# Antibody Fv variants against an HPF/RaiA family protein

The target is an HPF/RaiA family ribosome-associated protein from Cytophagaceae.

Target sequence: MKVTIQTPGFIAGKALIDYVQGHVAGLSVTNDRILEAQVVLKLVKSDTGENKVCEVRLVVPGNDLFAQKQHHTFENAVLHCIDALKQQASRWKQLHDPGRYRGAIPGI

Starting Fv, with heavy (HC) and light (LC) chains each numbered sequentially: VH: EVQLQQSGAELVRAGSSVKMSCKASGYTFTKSRMNWVKQRPGQGLEWIGYIFPSSGLTKYNEKFKGKTTLTVDKSSSTAYMQLRSLTSEDSAVYFCARRRNMFSPNDKAYWGQGTTLTVSS VL: DIQMTQTTSSLSASLGDRVTISCRASQDIGRYLNWYQQKPDGTVSLLIYYASRLQSGVPSRFSGSGSGTDYSLTISNLEQEDIATYFCQQHYIYLVTFGGGTKLEIK

Co-folded model of the target and the binder:
């Protein structure tokens, strides 16, 4: 599974990138139908100190799975995204026969 | 109600560029990819590419790489397609389209009404 | 690339008829196939996704079937509003491709 991580507006440390890479890549262990993961880590203004946003999009056949979470740390935001995406992936599998797709990212 | 409203017809000279728009309403613009499709008169449909509005990431049909640039303005929920170095082969109707999203209350596909481009010599 | 073939480019039928439109893929596409309707005014809408599932709001007289390389769209009890061109489309690979279309006319 190809994982792309964008950090607009800041420079993420190696430890954070490796953490995000590892946890997002782990989604493919239980689901070989995920074609690509697209991650955006960004900082936002927050009155509560929860200024870390993680967006994760998983490209699957026929649909995109998407989660956006905001927390005090990127690590927690990523974990909450993963939890939400696992729930969506389970529902997606219930509604689709997992194809034998091994190719590039689907379009429309 | 979901709507994709495309900009009006364009008549442009060969060699120039054009930028057409697709304004989305009735759904969360950033949650769904926006696709673009070409239809030449009397011919089938060709997929041009898509953009994810949240990230700005794009994917192009290789045939249209270098010809097209897809962008979005998130604040106005508007997608744009720019075509450059126009020739008569670019004369077509161009559609924007949103795919189904099974996790959205509006689990339907929607197409804009199309923008007709005529390229003159 | 995956080629989508609709061998019938034009079809004439009477109101109330059952019509079937065929679509063949150049390789197995795993039922990742959509059917679209384009009305004479140019309006495009999705009818069928995942080979056989109706999009919400589509009349039940439309149905889709098939697997592997061979797919079909069936319209039962043809109505005047069904005058349109019908396109199949695969999204099994990232390079989405469409069939050439089948124009349906009323006799």
């Amino acid at each position: 599974m190809k994982v792309t991580i964008q950090t607009p507006g800041f420079i993420a440390g190696k430890a954070l990138i490796d953490y995000v890479q590892g946890h997002v890549a782990g989604l493919s262990v239980t689901n070989d139908r995920i074609l690509e993961a697209q991650v955006v880590l960004k900082l936002v203004k927050s009155d509560t100190g929860e200024n870390k946003v993680c967006e994760v999009r998983l490209v699957v056949p026929g649909n995109d799975l998407f989660a956006q979470k905001q927390h005090h740390t990127f690590e927690n935001a990523v974990l909450h995204c993963i939890d939400a995406l696992k729930q969506q992936a389970s529902r997606w599998k219930q509604l689709h026969d997992p194809g034998r797709y091994r190719g590039a990212i689907p379009g429309i | 109600e979901v709507q994709l409203q495309q900009s009006g017809a364009e008549l442009v000279r060969a060699g120039s560029s054009v930028k057409m728009s697709c304004k989305a309403s009735g759904y969360t613009f950033t949650k769904s990819r926006m696709n673009w499709v070409k239809q030449r008169p009397g011919q089938g449909l060709e997929w041009i590419g898509y953009i994810f509005p949240s990230s700005g990431l794009t994917k192009y049909n290789e045939k249209f790489k270098g010809k097209t640039t897809l962008t979005v303005d998130k604040s106005s929920s508007t997608a744009y397609m720019q075509l450059r170095s126009l020739t008569s082969e670019d004369s077509a109707v161009y559609f924007c389209a949103r795919r189904r999203n099974m996790f959205s209350p509006n689990d339907k596909a929607y197409w804009g009404q199309g923008t007709t481009l005529t390229v003159s010599s | 690339d995956i080629q989508m073939t609709q061998t019938t480019s034009s079809l004439s039928a009477s109101l109330g008829d059952r019509v079937t439109i065929s679509c063949r893929a150049s390789q197995d596409i795993g039922r990742y196939l959509n059917w679209y309707q384009q009305k004479p005014d140019g309006t495009v809408s999705l009818l069928i996704y995942y080979a056989s599932r109706l999009q919400s709001g589509v009349p039940s007289r439309f149905s889709g079937s098939g697997s592997g390389t061979d797919y079909s769209l069936t319209i039962s009890n043809l109505e005047q509003e069904d005058i349109a061109t019908y396109f199949c489309q695969q999204h099994y690979i990232y390079l989405v491709t469409f069939g050439g279309g089948t124009k349906l006319e009323i006799k």

All structures and binding effects described here are computed predictions rather than measurements.

## The CDR3 loops and their neighbours

The predicted outcome for HC p.Phe52Asp with HC p.Met102Arg is a loss of binding against the starting design, the initial reference. HC Phe52 in CDR-H2 originally rests on target Gln38, Arg57 and Asp64, while HC Met102 in CDR-H3 meets target Asn63 and the helix bearing Trp92 and Leu95. Charges may suit these packing sites poorly, but the variant yields no reliable pose to inspect.

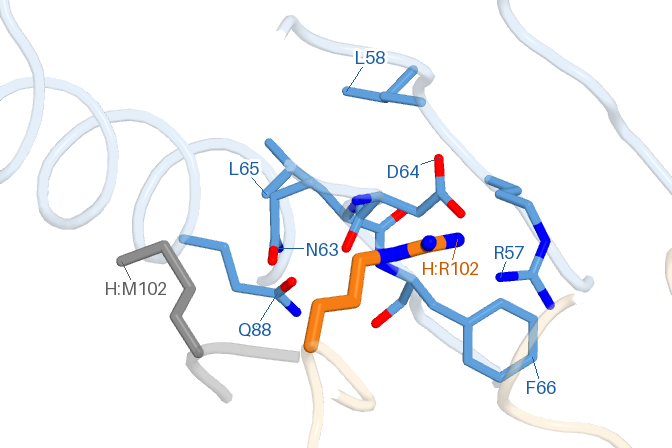
HC p.Met102Arg is laid onto the earlier pose near target Asn63, Asp64 and Leu65, with the old side chain gray, the new one orange and target residues blue. These views use one predicted model apiece and draw its polar contacts as dashes; the text goes by what most predictions agree on, which may be fewer bonds.

If HC p.Met102His and LC p.Tyr92Leu are introduced, binding is expected to weaken. The swaps remove the flexible methionine from the target helix and a CDR-L3 tyrosine that hydrogen-bonds to the backbone of target Arg100 and Tyr101. The variant cannot be placed with confidence, so its contacts are unknown.

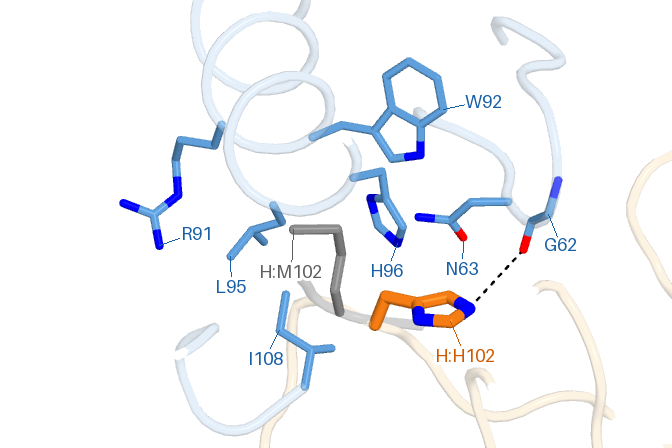
HC p.Met102His is shown with target Asn63, Trp92, Leu95 and His96.

Carrying LC p.His91Ser and LC p.Leu95Tyr, the binder is greatly improved in predicted binding and becomes the reference. LC His91 contacts target Gly62 and Ile108, whereas the serine forms a backbone-to-backbone hydrogen bond with Gly62. The pose shifts, bringing LC Tyr32 against target Trp92, and LC Arg31 and LC Tyr50 against target Tyr101. A smaller residue may let CDR-L3 settle against the target loop. LC position 95 has no stable contact in either form, but could contribute indirectly.

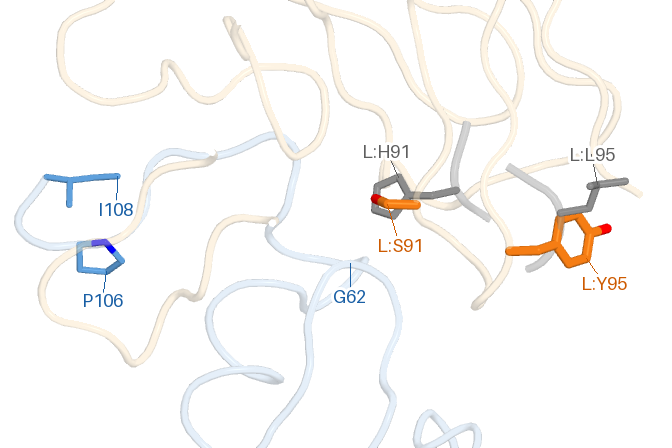
LC p.His91Ser and LC p.Leu95Tyr are shown with target Gly62, Pro106 and Ile108.

The prediction flags HC p.Met102Arg with LC p.Gly30Ser as an affinity loss. In a different pose, the arginine bonds to the backbone of target Asp64 and lies against Ile105, abandoning methionine's contacts with Asn63 and the helix. LC position 30 makes no lasting contact either way, so lost helix packing is the likelier cause.

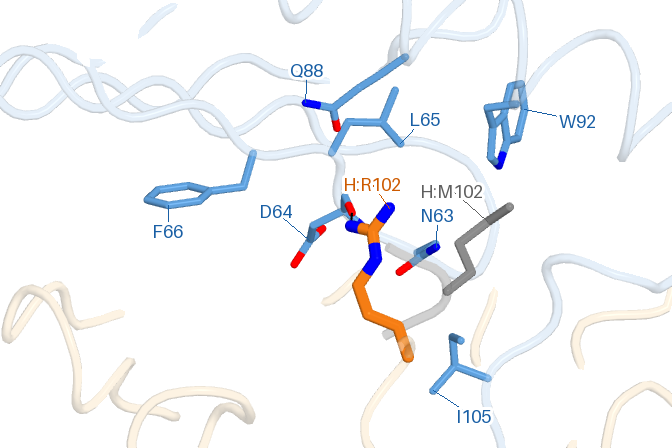
HC p.Met102Arg appears with target Asn63, Asp64, Trp92 and Ile105.

## The target loop at Pro61

For LC p.Tyr32Trp with LC p.Tyr92Leu, the computed outcome is a gain in binding, and both swaps enter the reference. In CDR-L1, tryptophan gives up tyrosine's hydrogen bond to target Arg33 but still covers Pro61, Gly62, Trp92 and His96. LC Leu92 keeps the contact with target Pro61, while the LC Arg31 and LC Tyr50 contacts with target Tyr101 disappear. Nonpolar fit may matter more here than the hydrogen bond, although no new contact explains the gain.

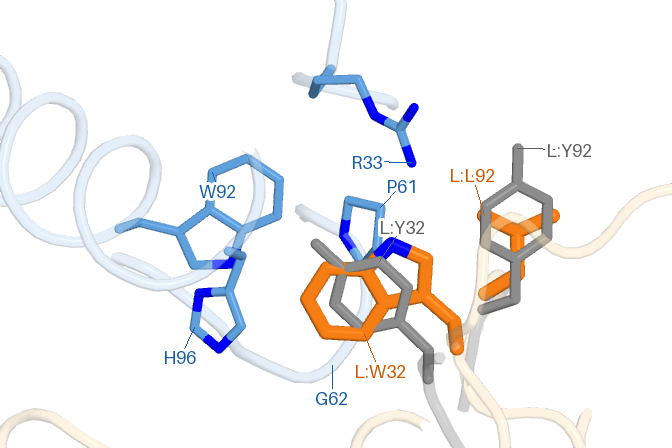
LC p.Tyr32Trp and LC p.Tyr92Leu appear with target Arg33, Pro61, Trp92 and His96.

## The target strands and adjoining helix

If HC p.Leu57Phe and HC p.Asn101His are introduced, the predicted verdict is impaired binding. Phenylalanine in CDR-H2 meets target Gln38 just as leucine does. Histidine loses asparagine's glancing contact with target Asn63, and neighbouring HC Met102 loses its backbone hydrogen bond to Asn63 and its packing against target Arg91. A disturbed CDR-H3 may account for the decline.

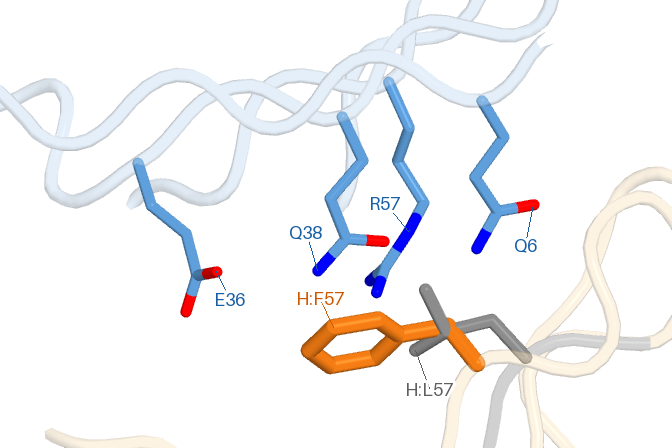
HC p.Leu57Phe is shown with target Gln6, Glu36, Gln38 and Arg57.

With HC p.Leu57Ile and HC p.Arg99Leu, the binder is modelled as weaker than the reference. Isoleucine retains target Gln38 and also reaches Gln6. HC Arg99 in CDR-H3 supplies a salt bridge to target Asp64 and a hydrogen bond to the Asn63 backbone, neither of which a leucine side chain can make. These polar losses probably outweigh the added packing.

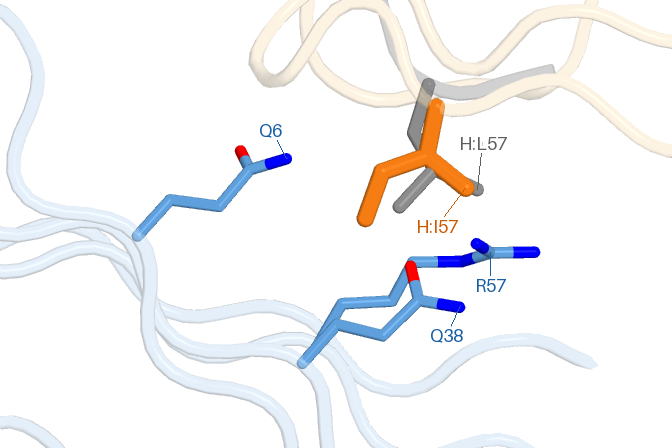
HC p.Leu57Ile is shown with target Gln6, Gln38 and Arg57.

HC p.Lys31Leu with HC p.Met102Ser is flagged for a large predicted affinity loss. HC Leu31 in CDR-H1 stays against target Phe66 and gains a backbone hydrogen bond to target Arg57. Serine, however, only grazes target Asn63 and Leu95, where methionine also spans Arg91, Trp92 and His96. It appears too short and polar to cover the helix face.

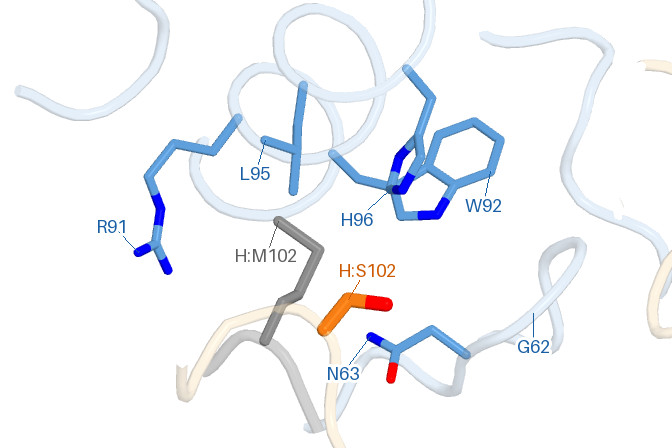
HC p.Met102Ser appears with target Asn63, Arg91, Trp92 and Leu95.

The modelled outcome for HC p.Phe52Thr with LC p.Trp32Asp is a large loss of binding. Threonine trades packing against target Arg57 and Phe66 for a hydrogen bond to Gln38. Aspartate keeps target Pro61, forms a salt bridge with target Arg33 and bonds to His96, but leaves Gly62 and Trp92 as the pose shifts. The new polar bonds seem a poor exchange for aromatic surface.

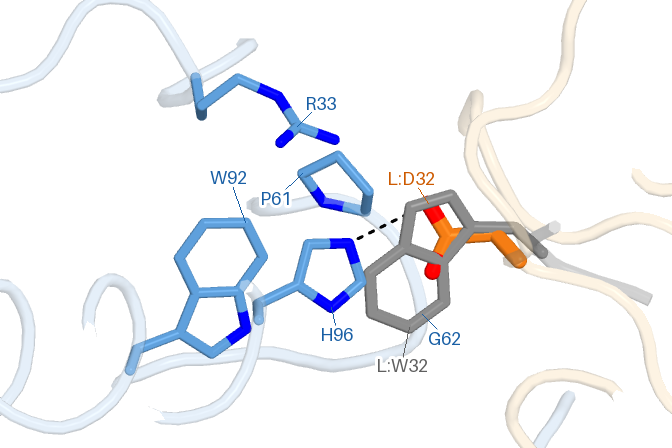
LC p.Trp32Asp appears with target Arg33, Pro61, Trp92 and His96.

If HC p.Arg33Tyr and HC p.Phe103Pro are introduced, binding is expected to fall sharply. Tyrosine in CDR-H1 replaces the salt bridge to target Asp64 with a hydrogen bond to its backbone. HC Phe103 lies against target Leu65, Gln88 and Arg91, whereas proline, in a different pose, meets Trp92, Leu95, Gly103 and Ile105. Both the missing charge and proline's constraint on CDR-H3 could contribute.

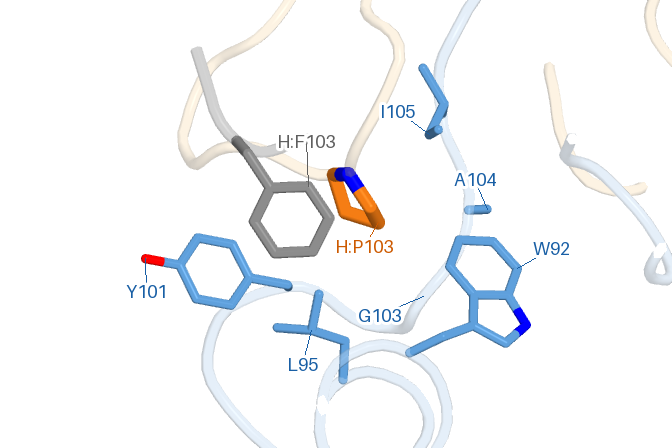
HC p.Phe103Pro is shown near target Trp92, Leu95, Gly103 and Ile105, with the old binder laid onto the new pose.

Carrying HC p.Arg33Lys and HC p.Leu57Asn, the binder is strongly impaired in predicted binding. Lysine preserves both the salt bridge to target Asp64 and the proximity to positively charged target Arg57. Asparagine replaces leucine's packing against target Gln38 with hydrogen bonds to Gln6 and Gln38. These local contacts do not readily explain the loss, but the pose shifts, separating HC Met102 from target Arg91 and breaking the LC Tyr50 bond to the target His96 backbone.

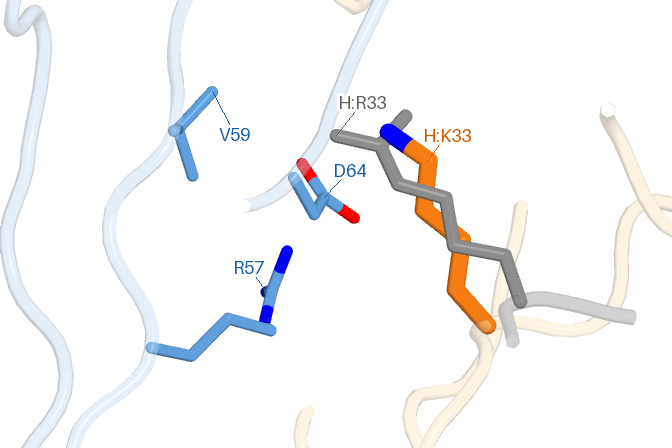
HC p.Arg33Lys is shown with target Arg57, Val59 and Asp64.

## Aromatic residues around the helix

The prediction flags LC p.Trp32Phe with LC p.Tyr94Gly as an affinity gain, making this variant the reference. Phenylalanine loses target Gly62 but retains Pro61, Trp92 and His96. Glycine in CDR-L3 brushes target Leu35, where tyrosine has no stable contact. Across the interface, the backbones of HC Thr30 and HC Lys31 bond to target Arg57, which loses its bond to HC Tyr50 and its like-charge encounter with HC Arg33. HC Phe52 exchanges target Phe66 for Gln38. The smaller LC residues may together let the HC seat more favorably.

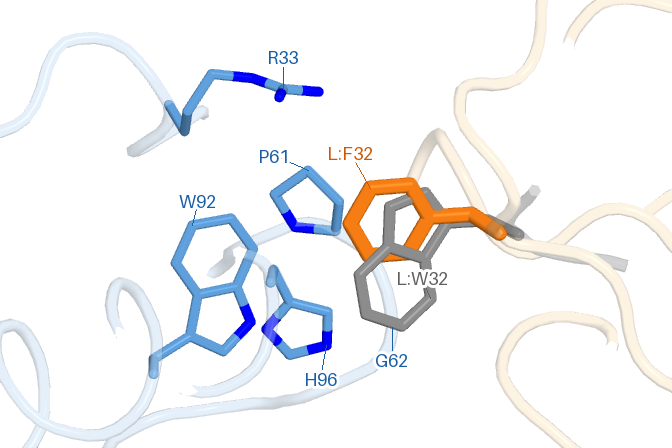
LC p.Trp32Phe appears with target Pro61, Gly62, Trp92 and His96.

For HC p.Phe52Tyr with HC p.Phe103Met, the computed outcome against this reference is a loss of binding. Both residues keep their predecessors' partners. Tyrosine adds a hydrogen bond to target Asp64, while methionine reaches target Trp92 and Leu95 and bonds through its backbone to Arg91. HC Met102 meanwhile loses target Trp92. The adjacent methionines may compete for the helix, though the contacts offer no clear explanation.

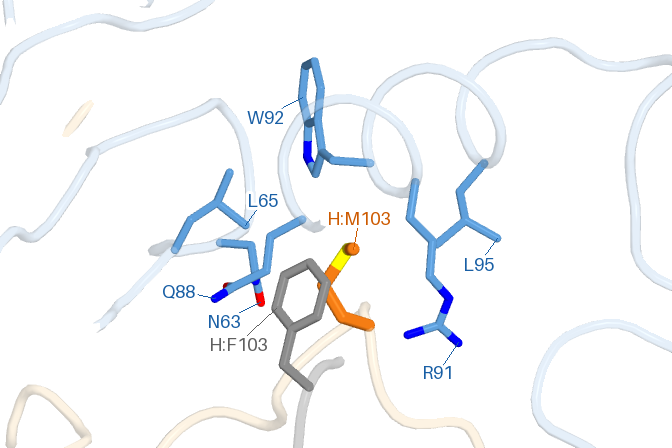
HC p.Phe103Met is shown near target Leu65, Gln88, Arg91 and Trp92, with the old binder laid onto the new pose.

If HC p.Met102His and LC p.Phe32Ser are introduced, the predicted verdict is severely impaired binding. In the reference, both positions touch target Trp92, with methionine also covering Leu95 and phenylalanine covering Pro61 and His96. No dependable pose emerges, but removing hydrophobic cover from both chains is a plausible cause.

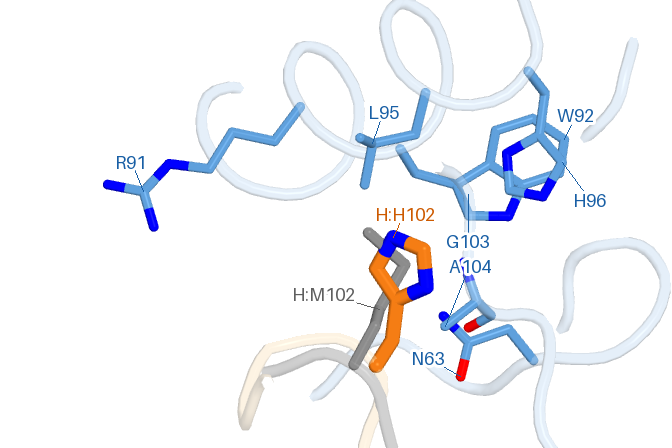
HC p.Met102His appears with target Asn63, Trp92, Leu95 and His96.

## CDR-H2 and the strand surface

With HC p.Arg33Tyr and HC p.Leu57Phe, the binder is modelled as much weaker than the reference. Tyrosine lies against target Arg57 and Asp64 without arginine's salt bridge, and phenylalanine keeps target Gln38 but loses Gln6. The backbone bonds from HC Thr30 and HC Lys31 to target Arg57 also vanish. Added aromatic bulk apparently cannot replace this polar network.

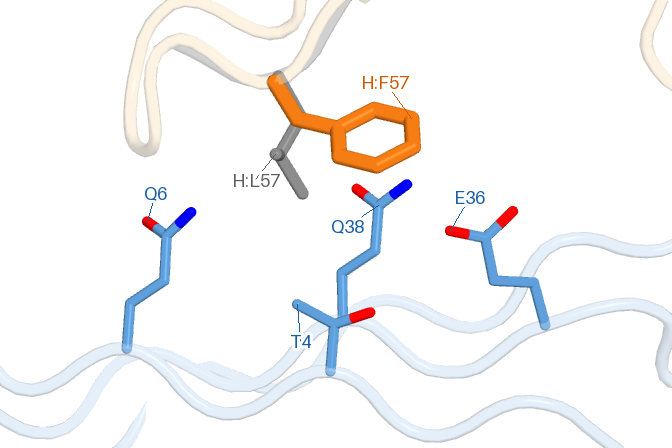
HC p.Leu57Phe is shown with target Thr4, Gln6, Glu36 and Gln38.

HC p.Phe52Val with HC p.Asp107Arg is flagged for a large drop in predicted affinity. Valine retains target Arg57 but no longer reaches Gln38 or Asp64. Arginine in CDR-H3 bonds to the target Ala104 backbone, where aspartate has no lasting contact. The pose shifts, and HC Thr30 and HC Ser54 lose their bonds to target Arg57. Reduced packing, the charge reversal or both could be responsible.

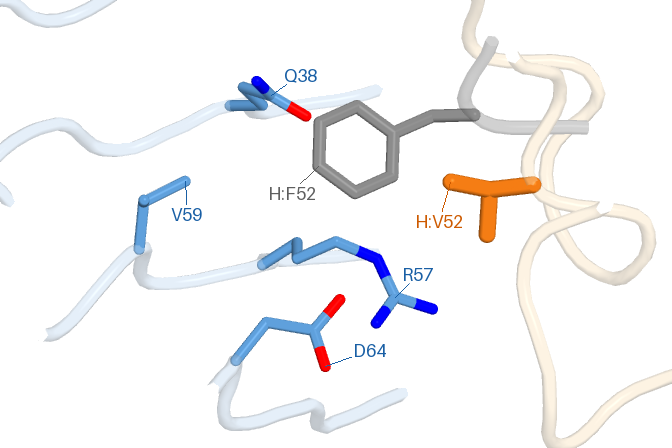
HC p.Phe52Val appears with target Gln38, Arg57, Val59 and Asp64.

The expected outcome for HC p.Ser54Gln with LC p.Tyr49Glu is a loss of binding. The longer glutamine bonds to target Glu55 in place of Arg57. Target Arg57 gains contact with HC Tyr50, but loses its CDR-H1 backbone bonds and again lies near HC Arg33. This rearrangement may be costly. LC framework position 49 makes no stable contact, although its new charge could act indirectly.

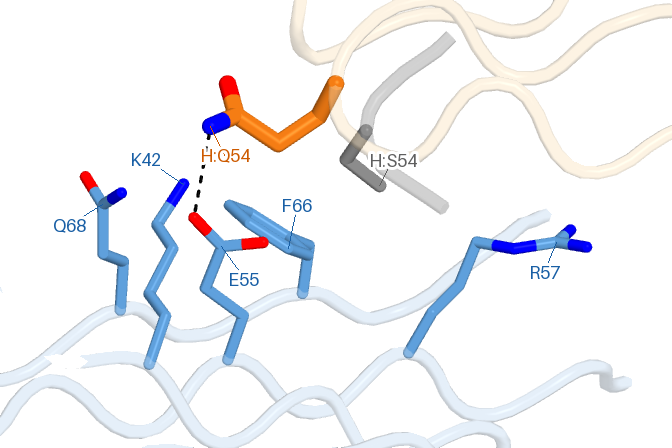
HC p.Ser54Gln is shown with target Lys42, Glu55 and Arg57.

If HC p.Ser54Tyr and HC p.Arg100Gln are introduced, computed binding worsens greatly. Tyrosine exchanges serine's bond to target Arg57 for packing against Val40, Lys42 and Glu55 and a hydrogen bond to Lys42. HC position 100 only skims target Asn63 in either form. The pose shifts and HC Met102 loses its backbone bond to Asn63, suggesting that new peripheral contacts come at the expense of central ones.

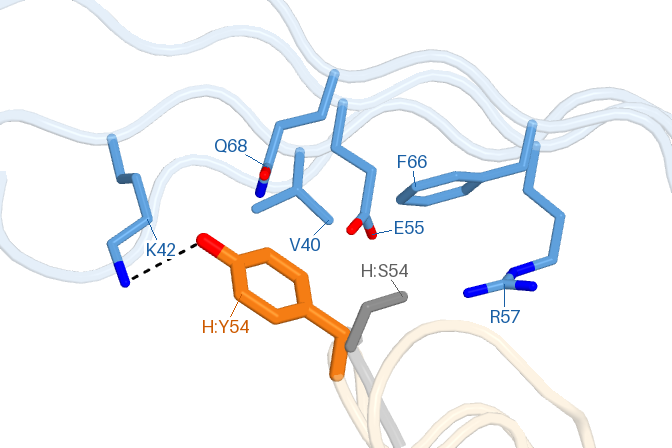
HC p.Ser54Tyr appears with target Val40, Lys42, Glu55 and Arg57.

## The complete interface

The best design carries LC p.Tyr32Phe, p.His91Ser, p.Tyr92Leu, p.Tyr94Gly and p.Leu95Tyr, with the HC unchanged. It is predicted to bind far better than the start, and its interface is modelled with confidence.

Final sequence: VH: EVQLQQSGAELVRAGSSVKMSCKASGYTFTKSRMNWVKQRPGQGLEWIGYIFPSSGLTKYNEKFKGKTTLTVDKSSSTAYMQLRSLTSEDSAVYFCARRRNMFSPNDKAYWGQGTTLTVSS VL: DIQMTQTTSSLSASLGDRVTISCRASQDIGRFLNWYQQKPDGTVSLLIYYASRLQSGVPSRFSGSGSGTDYSLTISNLEQEDIATYFCQQSLIGYVTFGGGTKLEIK

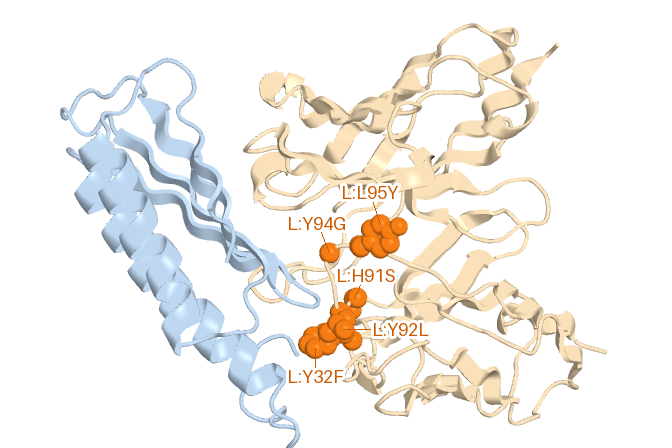
The whole final complex shows the target in pale blue, the binder in pale orange and side chains that differ from the start as orange spheres.

The predictions favor hydrophobic cover for the target helix and the loop at Pro61. That means methionine at HC 102, phenylalanine at HC 103, an aromatic ring at LC 32 and a nonpolar side chain such as leucine at LC 92. They also favor a compact CDR-L3, with LC Gly94 and with LC Ser91 pairing its backbone with target Gly62.

On the strands, the favored arrangement has HC Arg33 bridging to target Asp64, HC Phe52 and HC Leu57 packing around target Gln38, and the small HC Ser54 joining the CDR-H1 backbone in holding target Arg57. Nearby, HC Arg99 bonds to the target backbone at Gly62.

The predictions argue against charged or polar replacements at the packing sites, replacing HC Arg33 or HC Arg99, and enlarging HC Ser54 or HC Leu57, even when new contacts appear. Because every variant combines swaps, these preferences for individual positions remain inferences.